# A nanobody against the methyltransferase RsmD

A glutamate, flanked by a threonine and a lysine, marks a β-strand on the surface of RsmD, the 16S rRNA (guanine(966)-N(2))-methyltransferase from Alphaproteobacteria. This strand and a nearby helix and loop form the site for a nanobody (VHH). All structures and outcomes here are computed, and none has been tested by experiment.

Target sequence: MRIISGQYRGRKLLSPSNQDIRPTSDRMRETMFNILSHAPISLTGANVLDVFAGTGALGLEALSRGAAHVTFFDKHRPSLDLVKRNIALLQAEKKTRIKCVSAPILPRPTAQFNFIFLDPPYNLNVINETIISLKKSGYMAKDCLVIAEYAAANPIEFPDFLKVSTEKTYGEAHFSFLEVIS

Starting nanobody: QVQLVESGGGSVQAGGSLRLSCAASGYTSSIYLMGWFRQAPGKEREGVAALITGSGRTYYADSVKGRFTVSLDNAKNTVYLQMNSLKPEDTALYYCAATTDDGAWRYRPESYSYWGQGTQVTVSA

Here is the predicted structure of the unmutated complex.
């Protein structure tokens, strides 16, 4: 698993004990960020939240492509330790923050976010509850873009304050790009 | 290699209806998404409605939901915008647009590669 583009392009990230199936995952991240490159808001200078961080691949790709700051949430300490080690490999400590968080239960936000990534395990079924909690708790900047990944077999009807502005199916995964309705 | 021609614009009183047409020609089989945009004087071009050509799935801006309907006639390669319950705020130059990009942002003009020249819709109070 590696950074695809930006200031850290080609840097290899640490993975958990299992080998990731890199060609499919790397290509899906590439497709997602290519779609984001045409978004109504830019990653350059953006404040980014990765709510189900895992290895940190999504948040770190956003950082590489010009995000000013990335916050990583995850409930699993081994995942956060892996994210911390990947941050150290990139020497990105000053542009990142890690917090142990079991979404949809969220702490008081320290900032509002322009981009929010939601990539929970498919069996968790927490996307809409997390979106509602993020809105209610004040995490979403005025022009916030939410990117949700979920199983293509289990489509989601999102809350009325979001619109699906684009989407993509890739194998068994589906991801939706959601804009806040003002 | 795709050409779009709008028609059906005109003047109507508030509460009235109009149907816009967009005839597509050229390499139309490669089109993934067709959309309607509008631009009122002094405002930026905004997305109104969009249709995925393969599935027929449709999307609407909140300001037009329930009043406007987008549809496709595959035999004629023509997209329609049925506009009902028109309001003065709907007054704008209406554009048809198309793209082959299946990652296109439905409501962003920059995601669309092909554009018509526009047709004027004027709604009087």

Numbering is sequential along each chain, without an antibody scheme. Each step makes one or more swaps in the template, the best design so far, and is judged against it.

Initially, the binder's Arg57, Tyr59 and Arg106 converge on the glutamate, target Glu167. CDR3 hydrogen-bonds along the strand and places Trp105 in a pocket that includes target Ile35, Pro40, Leu145 and Phe177.

## The strand and the adjoining pocket

Step 1. After p.Arg106Asp in CDR3, the binder is predicted to bind more loosely. Arg106 forms a salt bridge with target Glu167 and hydrogen-bonds to the backbone of Val164 and Ser165. The variant cannot be placed reliably, plausibly because aspartate brings a negative charge toward the glutamate. The template is unchanged.

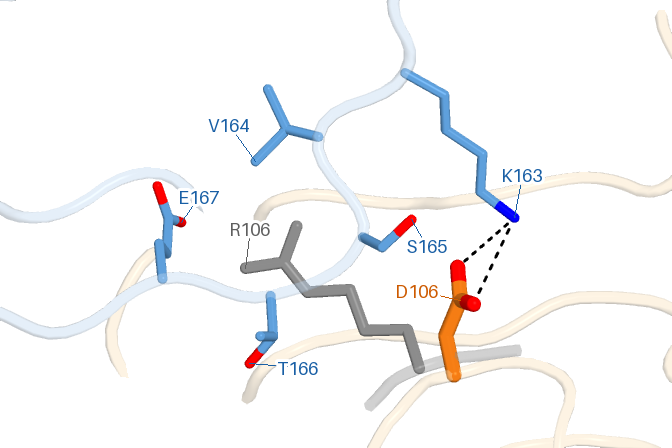
The p.Arg106Asp swap beside target Lys163 to Glu167, with the old side chain gray, the new one orange and target residues blue. Throughout, dashed lines are the polar contacts of just the one model drawn; the description keeps to bonds found in a majority of the models.

Step 2. Per the model, p.Trp105Val in CDR3 probably impairs recognition of the target. Trp105 hydrogen-bonds to the backbone of target Ile35 and packs against helix, loop and strand residues. Valine is much smaller and has no side-chain donor, which may explain why no dependable binding mode emerges. The swap is dropped.

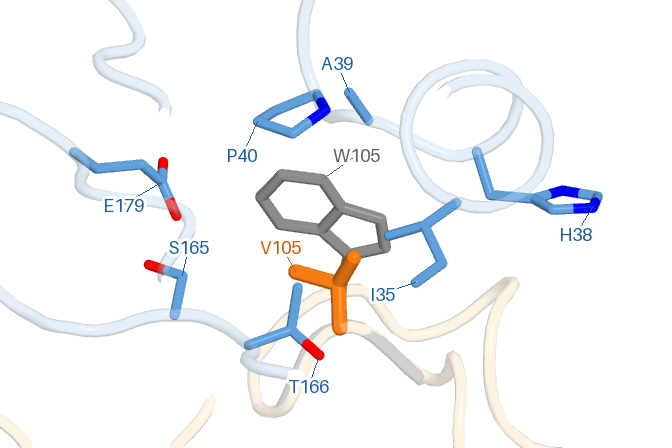
The p.Trp105Val variant laid onto the earlier design's pose, near target Ile35, His38, Pro40 and Thr166.

Step 3. With p.Tyr59Trp/p.Arg106Phe, in CDR2 and CDR3, binding is expected to increase greatly. Both positions give up their bonds to target Glu167. Phe106 lies against target Val164, Ser165 and Thr166 and keeps the backbone pairing with Ser165, while Trp59 only grazes the strand. Elsewhere, binder Asp62 gains a salt bridge with target Lys163. Covering the strand with rings may be worth more than crowding polar groups around the glutamate, though neither swap can take the credit alone. This variant becomes the template.

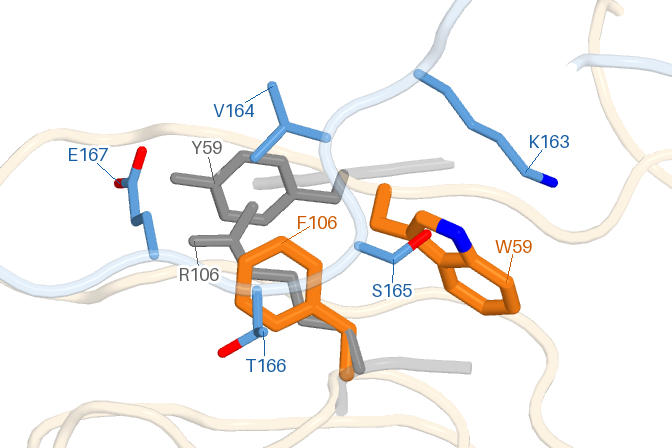
The p.Tyr59Trp/p.Arg106Phe swaps along target Lys163 to Glu167.

Step 4. The predicted effect of p.Ile52Val/p.Asp102Gln, in CDR2 and CDR3, is favorable. Val52 mostly withdraws from target Glu167, against which isoleucine packs. Gln102 still rests on target Lys168 but trades the salt bridge for a hydrogen bond to the Thr169 backbone. Binder Trp59 and Tyr60 also engage target Lys163, and binder Asp62 bonds to target Ser182, so the gain may reflect better seating overall. Both swaps are carried forward.

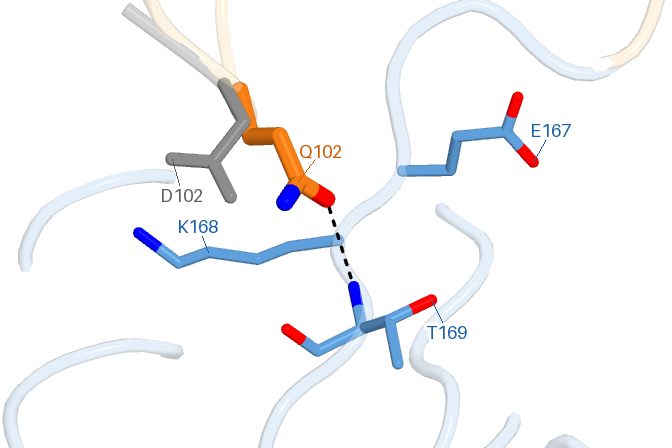
The p.Asp102Gln swap with target Glu167, Lys168 and Thr169.

Step 5. Given p.Trp105Phe/p.Tyr107Phe in CDR3, the binder is expected to bind much worse. Phe105 retains most of the pocket packing but loses target Leu145 and the hydrogen bond to Ile35. Tyr107 packs on target Pro40 and Ser165 and hydrogen-bonds to Glu179, whereas Phe107 holds no lasting contact. Each swap removes a polar group from an aromatic side chain, and either could account for the loss. Neither is kept.

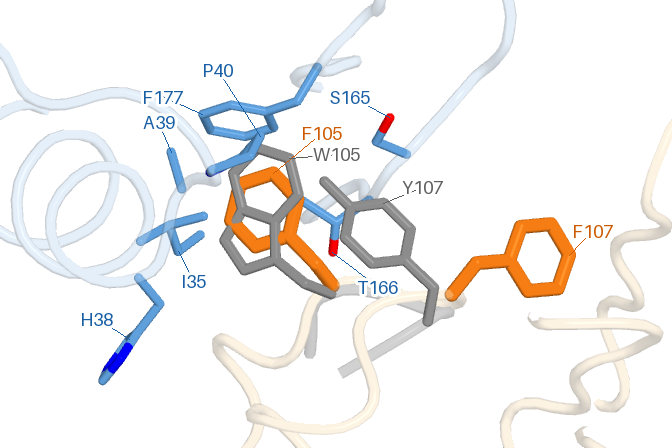
The p.Trp105Phe/p.Tyr107Phe swaps near target Ile35, Pro40, Ser165 and Phe177.

## Around the glutamate and the CDR3 backbone

Step 6. After p.Ser55Arg in CDR2, the binder is predicted to bind about as before. Ser55 scarcely reaches target Glu167, and arginine forms a salt bridge with it. The extra charge pair may add little because binder Arg57 already pairs with this glutamate. The template keeps serine.

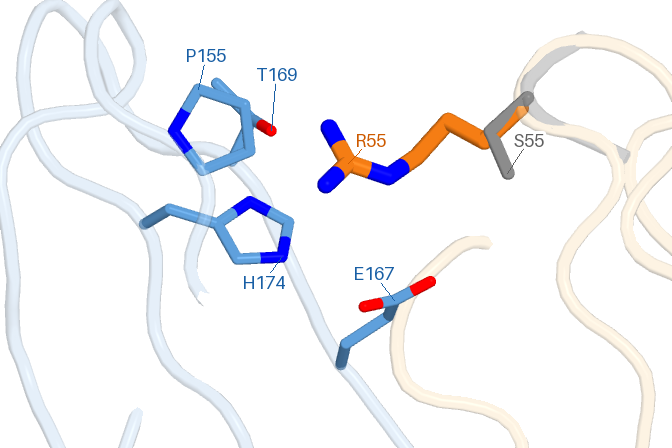
The p.Ser55Arg swap near target Pro155, Glu167, Thr169 and His174.

Step 7. Per the model, p.Gly103Trp/p.Arg108Asp in CDR3 probably impairs recognition severely. Trp103 packs on target Ile35 and Lys168, but the glycine's backbone bonds to target Thr166 and Glu167 disappear, as do binder Gln102's contacts with the strand. Asp108 loses the arginine's bond to the backbone of target His38. A bulky ring may pry the loop off the strand, although the charge reversal could also contribute. Both swaps are dropped.

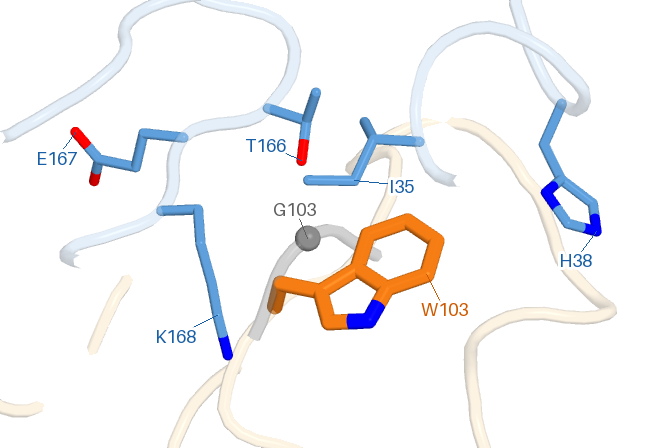
The p.Gly103Trp swap among target Ile35, His38 and Thr166 to Lys168.

Step 8. With p.Trp105Leu, binding is expected to decrease sharply. The tryptophan spans the pocket from target Ile35 to Phe177, and with leucine the model finds no convincing complex. As with valine, an aliphatic side chain seems unable to replace the broad indole and its hydrogen bond. Trp105 stays.

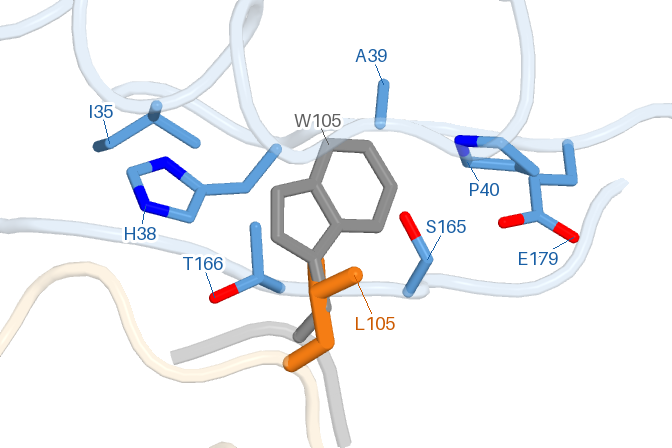
The p.Trp105Leu swap near target Ile35, His38, Pro40 and Thr166.

Step 9. The predicted effect of p.Ala104Gln in CDR3 is favorable. Alanine and glutamine make the same backbone hydrogen bond to target Thr166, and binder Gly103 loses its own bond to that residue. The contacts do not explain the gain. Gln104 joins the template.

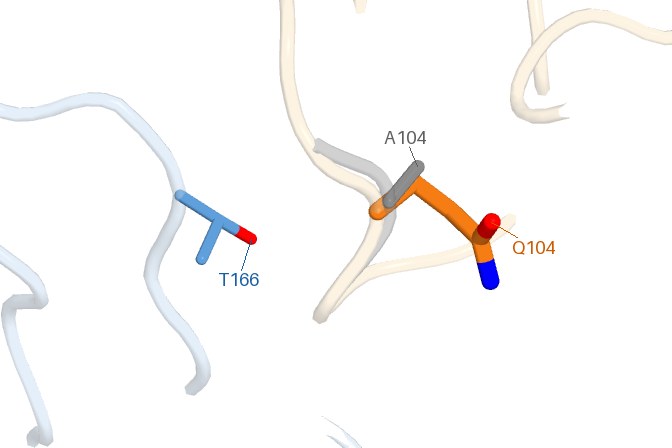
The p.Ala104Gln swap beside target Thr166.

## Along the length of the strand

Step 10. Given p.Trp59Gln/p.Gln102Tyr, in CDR2 and CDR3, the binder is expected to bind far worse. In the template, Trp59 packs on target Lys163 and Ser165 and hydrogen-bonds to the serine, while Gln102 holds target Lys168 and Thr169. The variant has no trustworthy placement. Both ends of the strand contact are altered at once, so this step cannot assign the cause. The template stands.

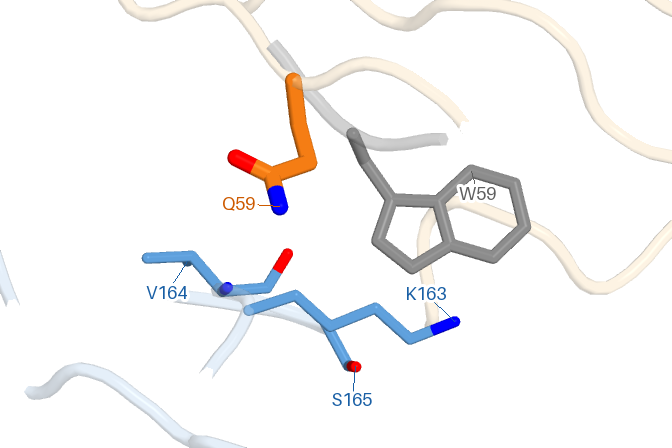
The p.Trp59Gln swap beside target Lys163, Val164 and Ser165.

Step 11. After p.Ser55Tyr/p.Tyr107Ile, in CDR2 and CDR3, the binder is predicted to bind much more loosely. Tyr55 reaches further than serine, packing on target Pro155, Glu167 and His174. Ile107, however, keeps none of the tyrosine's contacts with target Pro40, Ser165 and Glu179, and binder Trp59 releases Ser165. Together with step 5, this suggests that Tyr107 matters, though neither step isolates it. The pair is discarded.

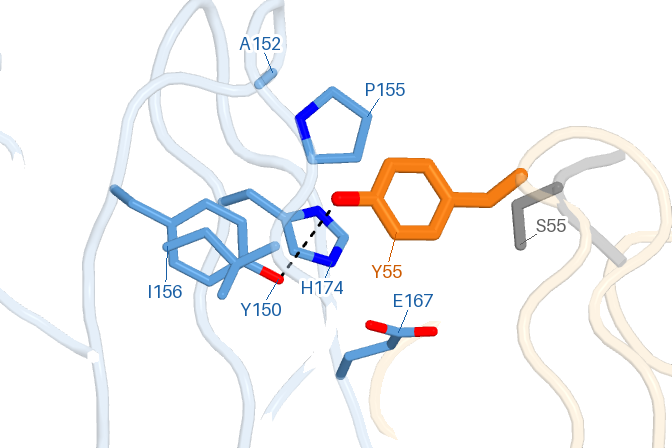
The p.Ser55Tyr swap near target Pro155, Ile156, Glu167 and His174.

Step 12. Per the model, p.Phe106Trp in CDR3 probably impairs recognition substantially. Phenylalanine covers target Val164 to Thr166 and pairs with the Ser165 backbone, whereas tryptophan merely brushes Ser165. Binder Trp59 and Tyr60 also lose target Lys163. The larger ring appears not to fit this stretch, and may displace its neighbors. Phe106 is retained.

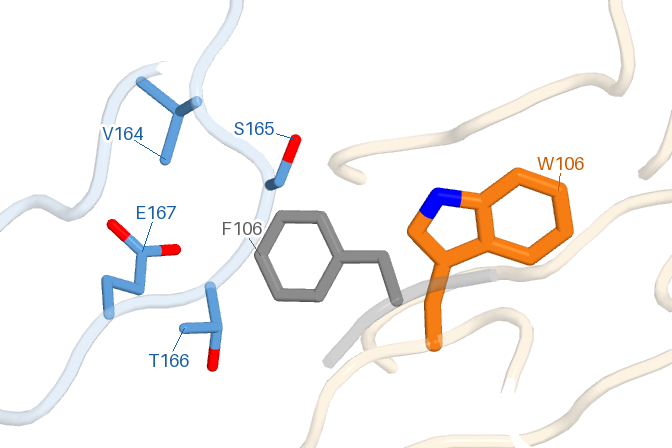
The p.Phe106Trp swap along target Val164 to Glu167.

## The pocket and the rim

Step 13. With p.Tyr32Ile/p.Arg108Lys, in CDR1 and CDR3, binding is expected to stay roughly level. Isoleucine loses only the tyrosine's marginal touch on target Glu167. Arg108 packs on and hydrogen-bonds to target His38, and lysine bonds to that residue's backbone, so either long, basic side chain seems to serve. The template is unchanged.

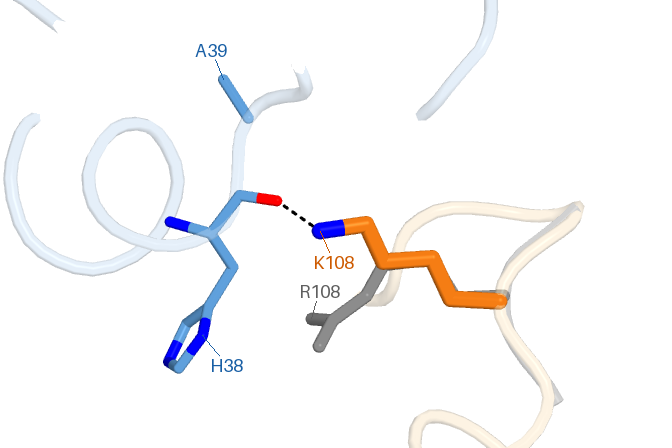
The p.Arg108Lys swap beside target His38 and Ala39.

Step 14. The predicted effect of p.Val52Thr/p.Trp105His, in CDR2 and CDR3, is strongly unfavorable. The model cannot settle on an arrangement for the complex. Val52 has only a slight contact with target Glu167 to lose, whereas Trp105 fills the pocket. Histidine can donate a hydrogen bond but is smaller and more polar, making it the likelier cause, although Thr52 is not tested alone. Neither swap is kept.

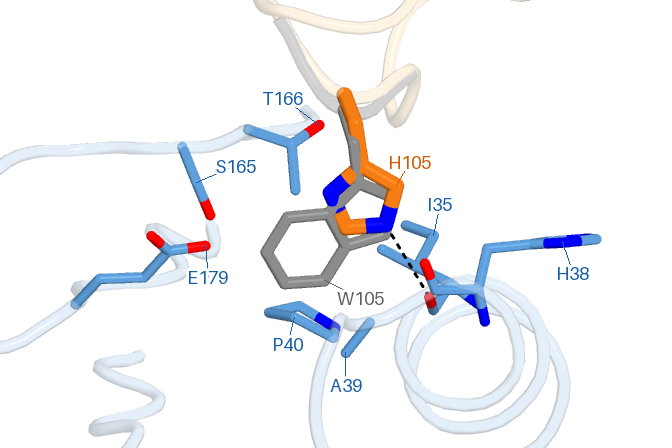
The p.Trp105His swap near target Ile35, His38, Pro40 and Thr166.

Step 15. Given p.Tyr32Phe in CDR1, the binder is expected to bind much as it already does. Both rings sit at the fringe of target Glu167, so the hydroxyl appears dispensable. Binder Asp62's bond to the backbone of target Ser182 and binder Tyr107's packing on target Ser165 lapse without evident cost. Tyr32 remains.

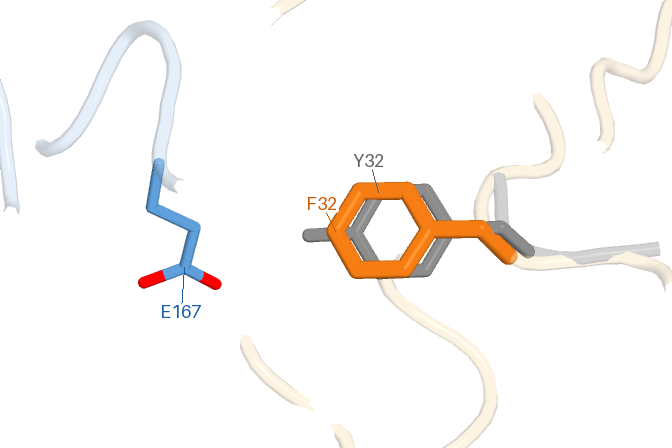
The p.Tyr32Phe swap near target Glu167.

## The two ends of the strand

Step 16. After p.Gln102Tyr alone, the binder is predicted to bind far more loosely. Tyrosine still packs on target Lys168 but loses the hydrogen bond to the Thr169 backbone, and binder Gly103 no longer pairs with target Glu167. The ring probably disturbs the loop's alignment with the strand, and this swap could suffice to explain step 10. It is dropped.

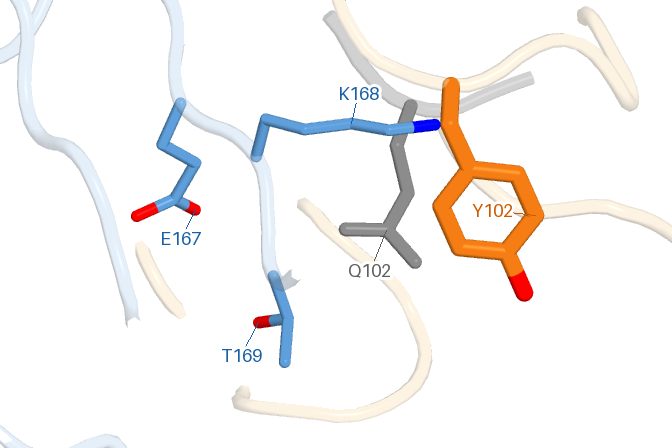
The p.Gln102Tyr swap with target Glu167, Lys168 and Thr169.

Step 17. Per the model, p.Gln102Asp, a return to the starting residue, probably leaves recognition intact. Aspartate keeps the packing on target Lys168 and the bond to the Thr169 backbone, and restores the salt bridge with the lysine. The charge thus seems optional, and the gain in step 4 may owe more to Val52 than to Gln102. The template keeps glutamine.

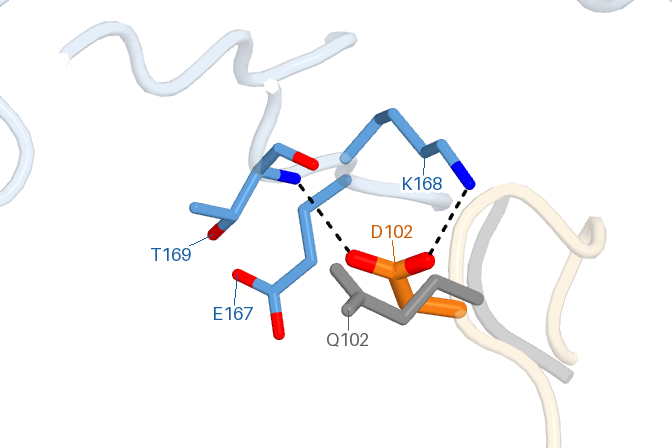
The p.Gln102Asp swap with target Glu167, Lys168 and Thr169.

Step 18. With p.Trp59Tyr/p.Arg108Tyr, in CDR2 and CDR3, binding is expected to decrease steeply. Tyr59 leaves target Lys163 and Ser165 for Val164 and Glu167, and binder Tyr60 and Asp62 lose their bonds to the lysine. Tyr108 leaves target His38 for Pro40 and Glu179. Each tyrosine makes a new hydrogen bond, apparently too little to repay the lost contacts, but their separate effects are unknown. Both swaps are discarded.

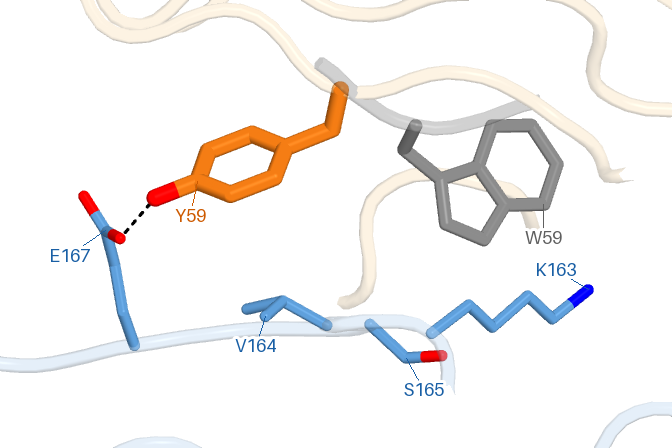
The p.Trp59Tyr swap beside target Lys163, Val164, Ser165 and Glu167.

## The whole interface

The best design is the template from step 9, carrying p.Ile52Val/p.Tyr59Trp/p.Asp102Gln/p.Ala104Gln/p.Arg106Phe. Its interface is modelled with confidence, and it is predicted to bind far better than the starting nanobody.

Final nanobody: QVQLVESGGGSVQAGGSLRLSCAASGYTSSIYLMGWFRQAPGKEREGVAALVTGSGRTWYADSVKGRFTVSLDNAKNTVYLQMNSLKPEDTALYYCAATTDQGQWFYRPESYSYWGQGTQVTVSA

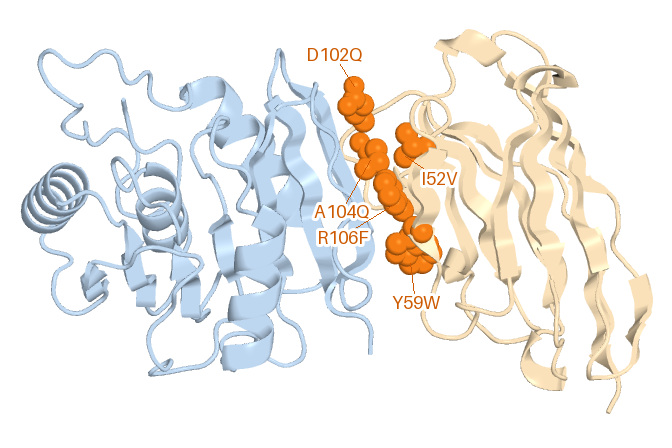
The final complex, with the target pale blue, the binder pale orange and side chains that differ from the start as orange spheres.

The predictions favor a binder that fills the pocket by target Ile35 with Trp105 and runs its CDR3 backbone along target Ser165 to Glu167. Position 106 suits phenylalanine, and 102 a polar glutamine or aspartate that reaches the backbone of target Thr169. Glutamine is preferred to alanine at 104, for reasons that remain unclear.

On evidence from paired swaps, the predictions also favor glycine at 103, tyrosine at 107 for target Glu179, and arginine or lysine at 108 for target His38. Valine suits 52, and tryptophan suits 59, where it joins binder Tyr60 and Asp62 around target Lys163. Position 32 is tolerant.

Designs are expected to suffer from smaller residues at 105, aspartate or tryptophan at 106, and tyrosine at 102. Further salt bridges to target Glu167 or Lys168 bring no clear predicted gain, so a close fit along the strand and a filled pocket should take priority over added charge.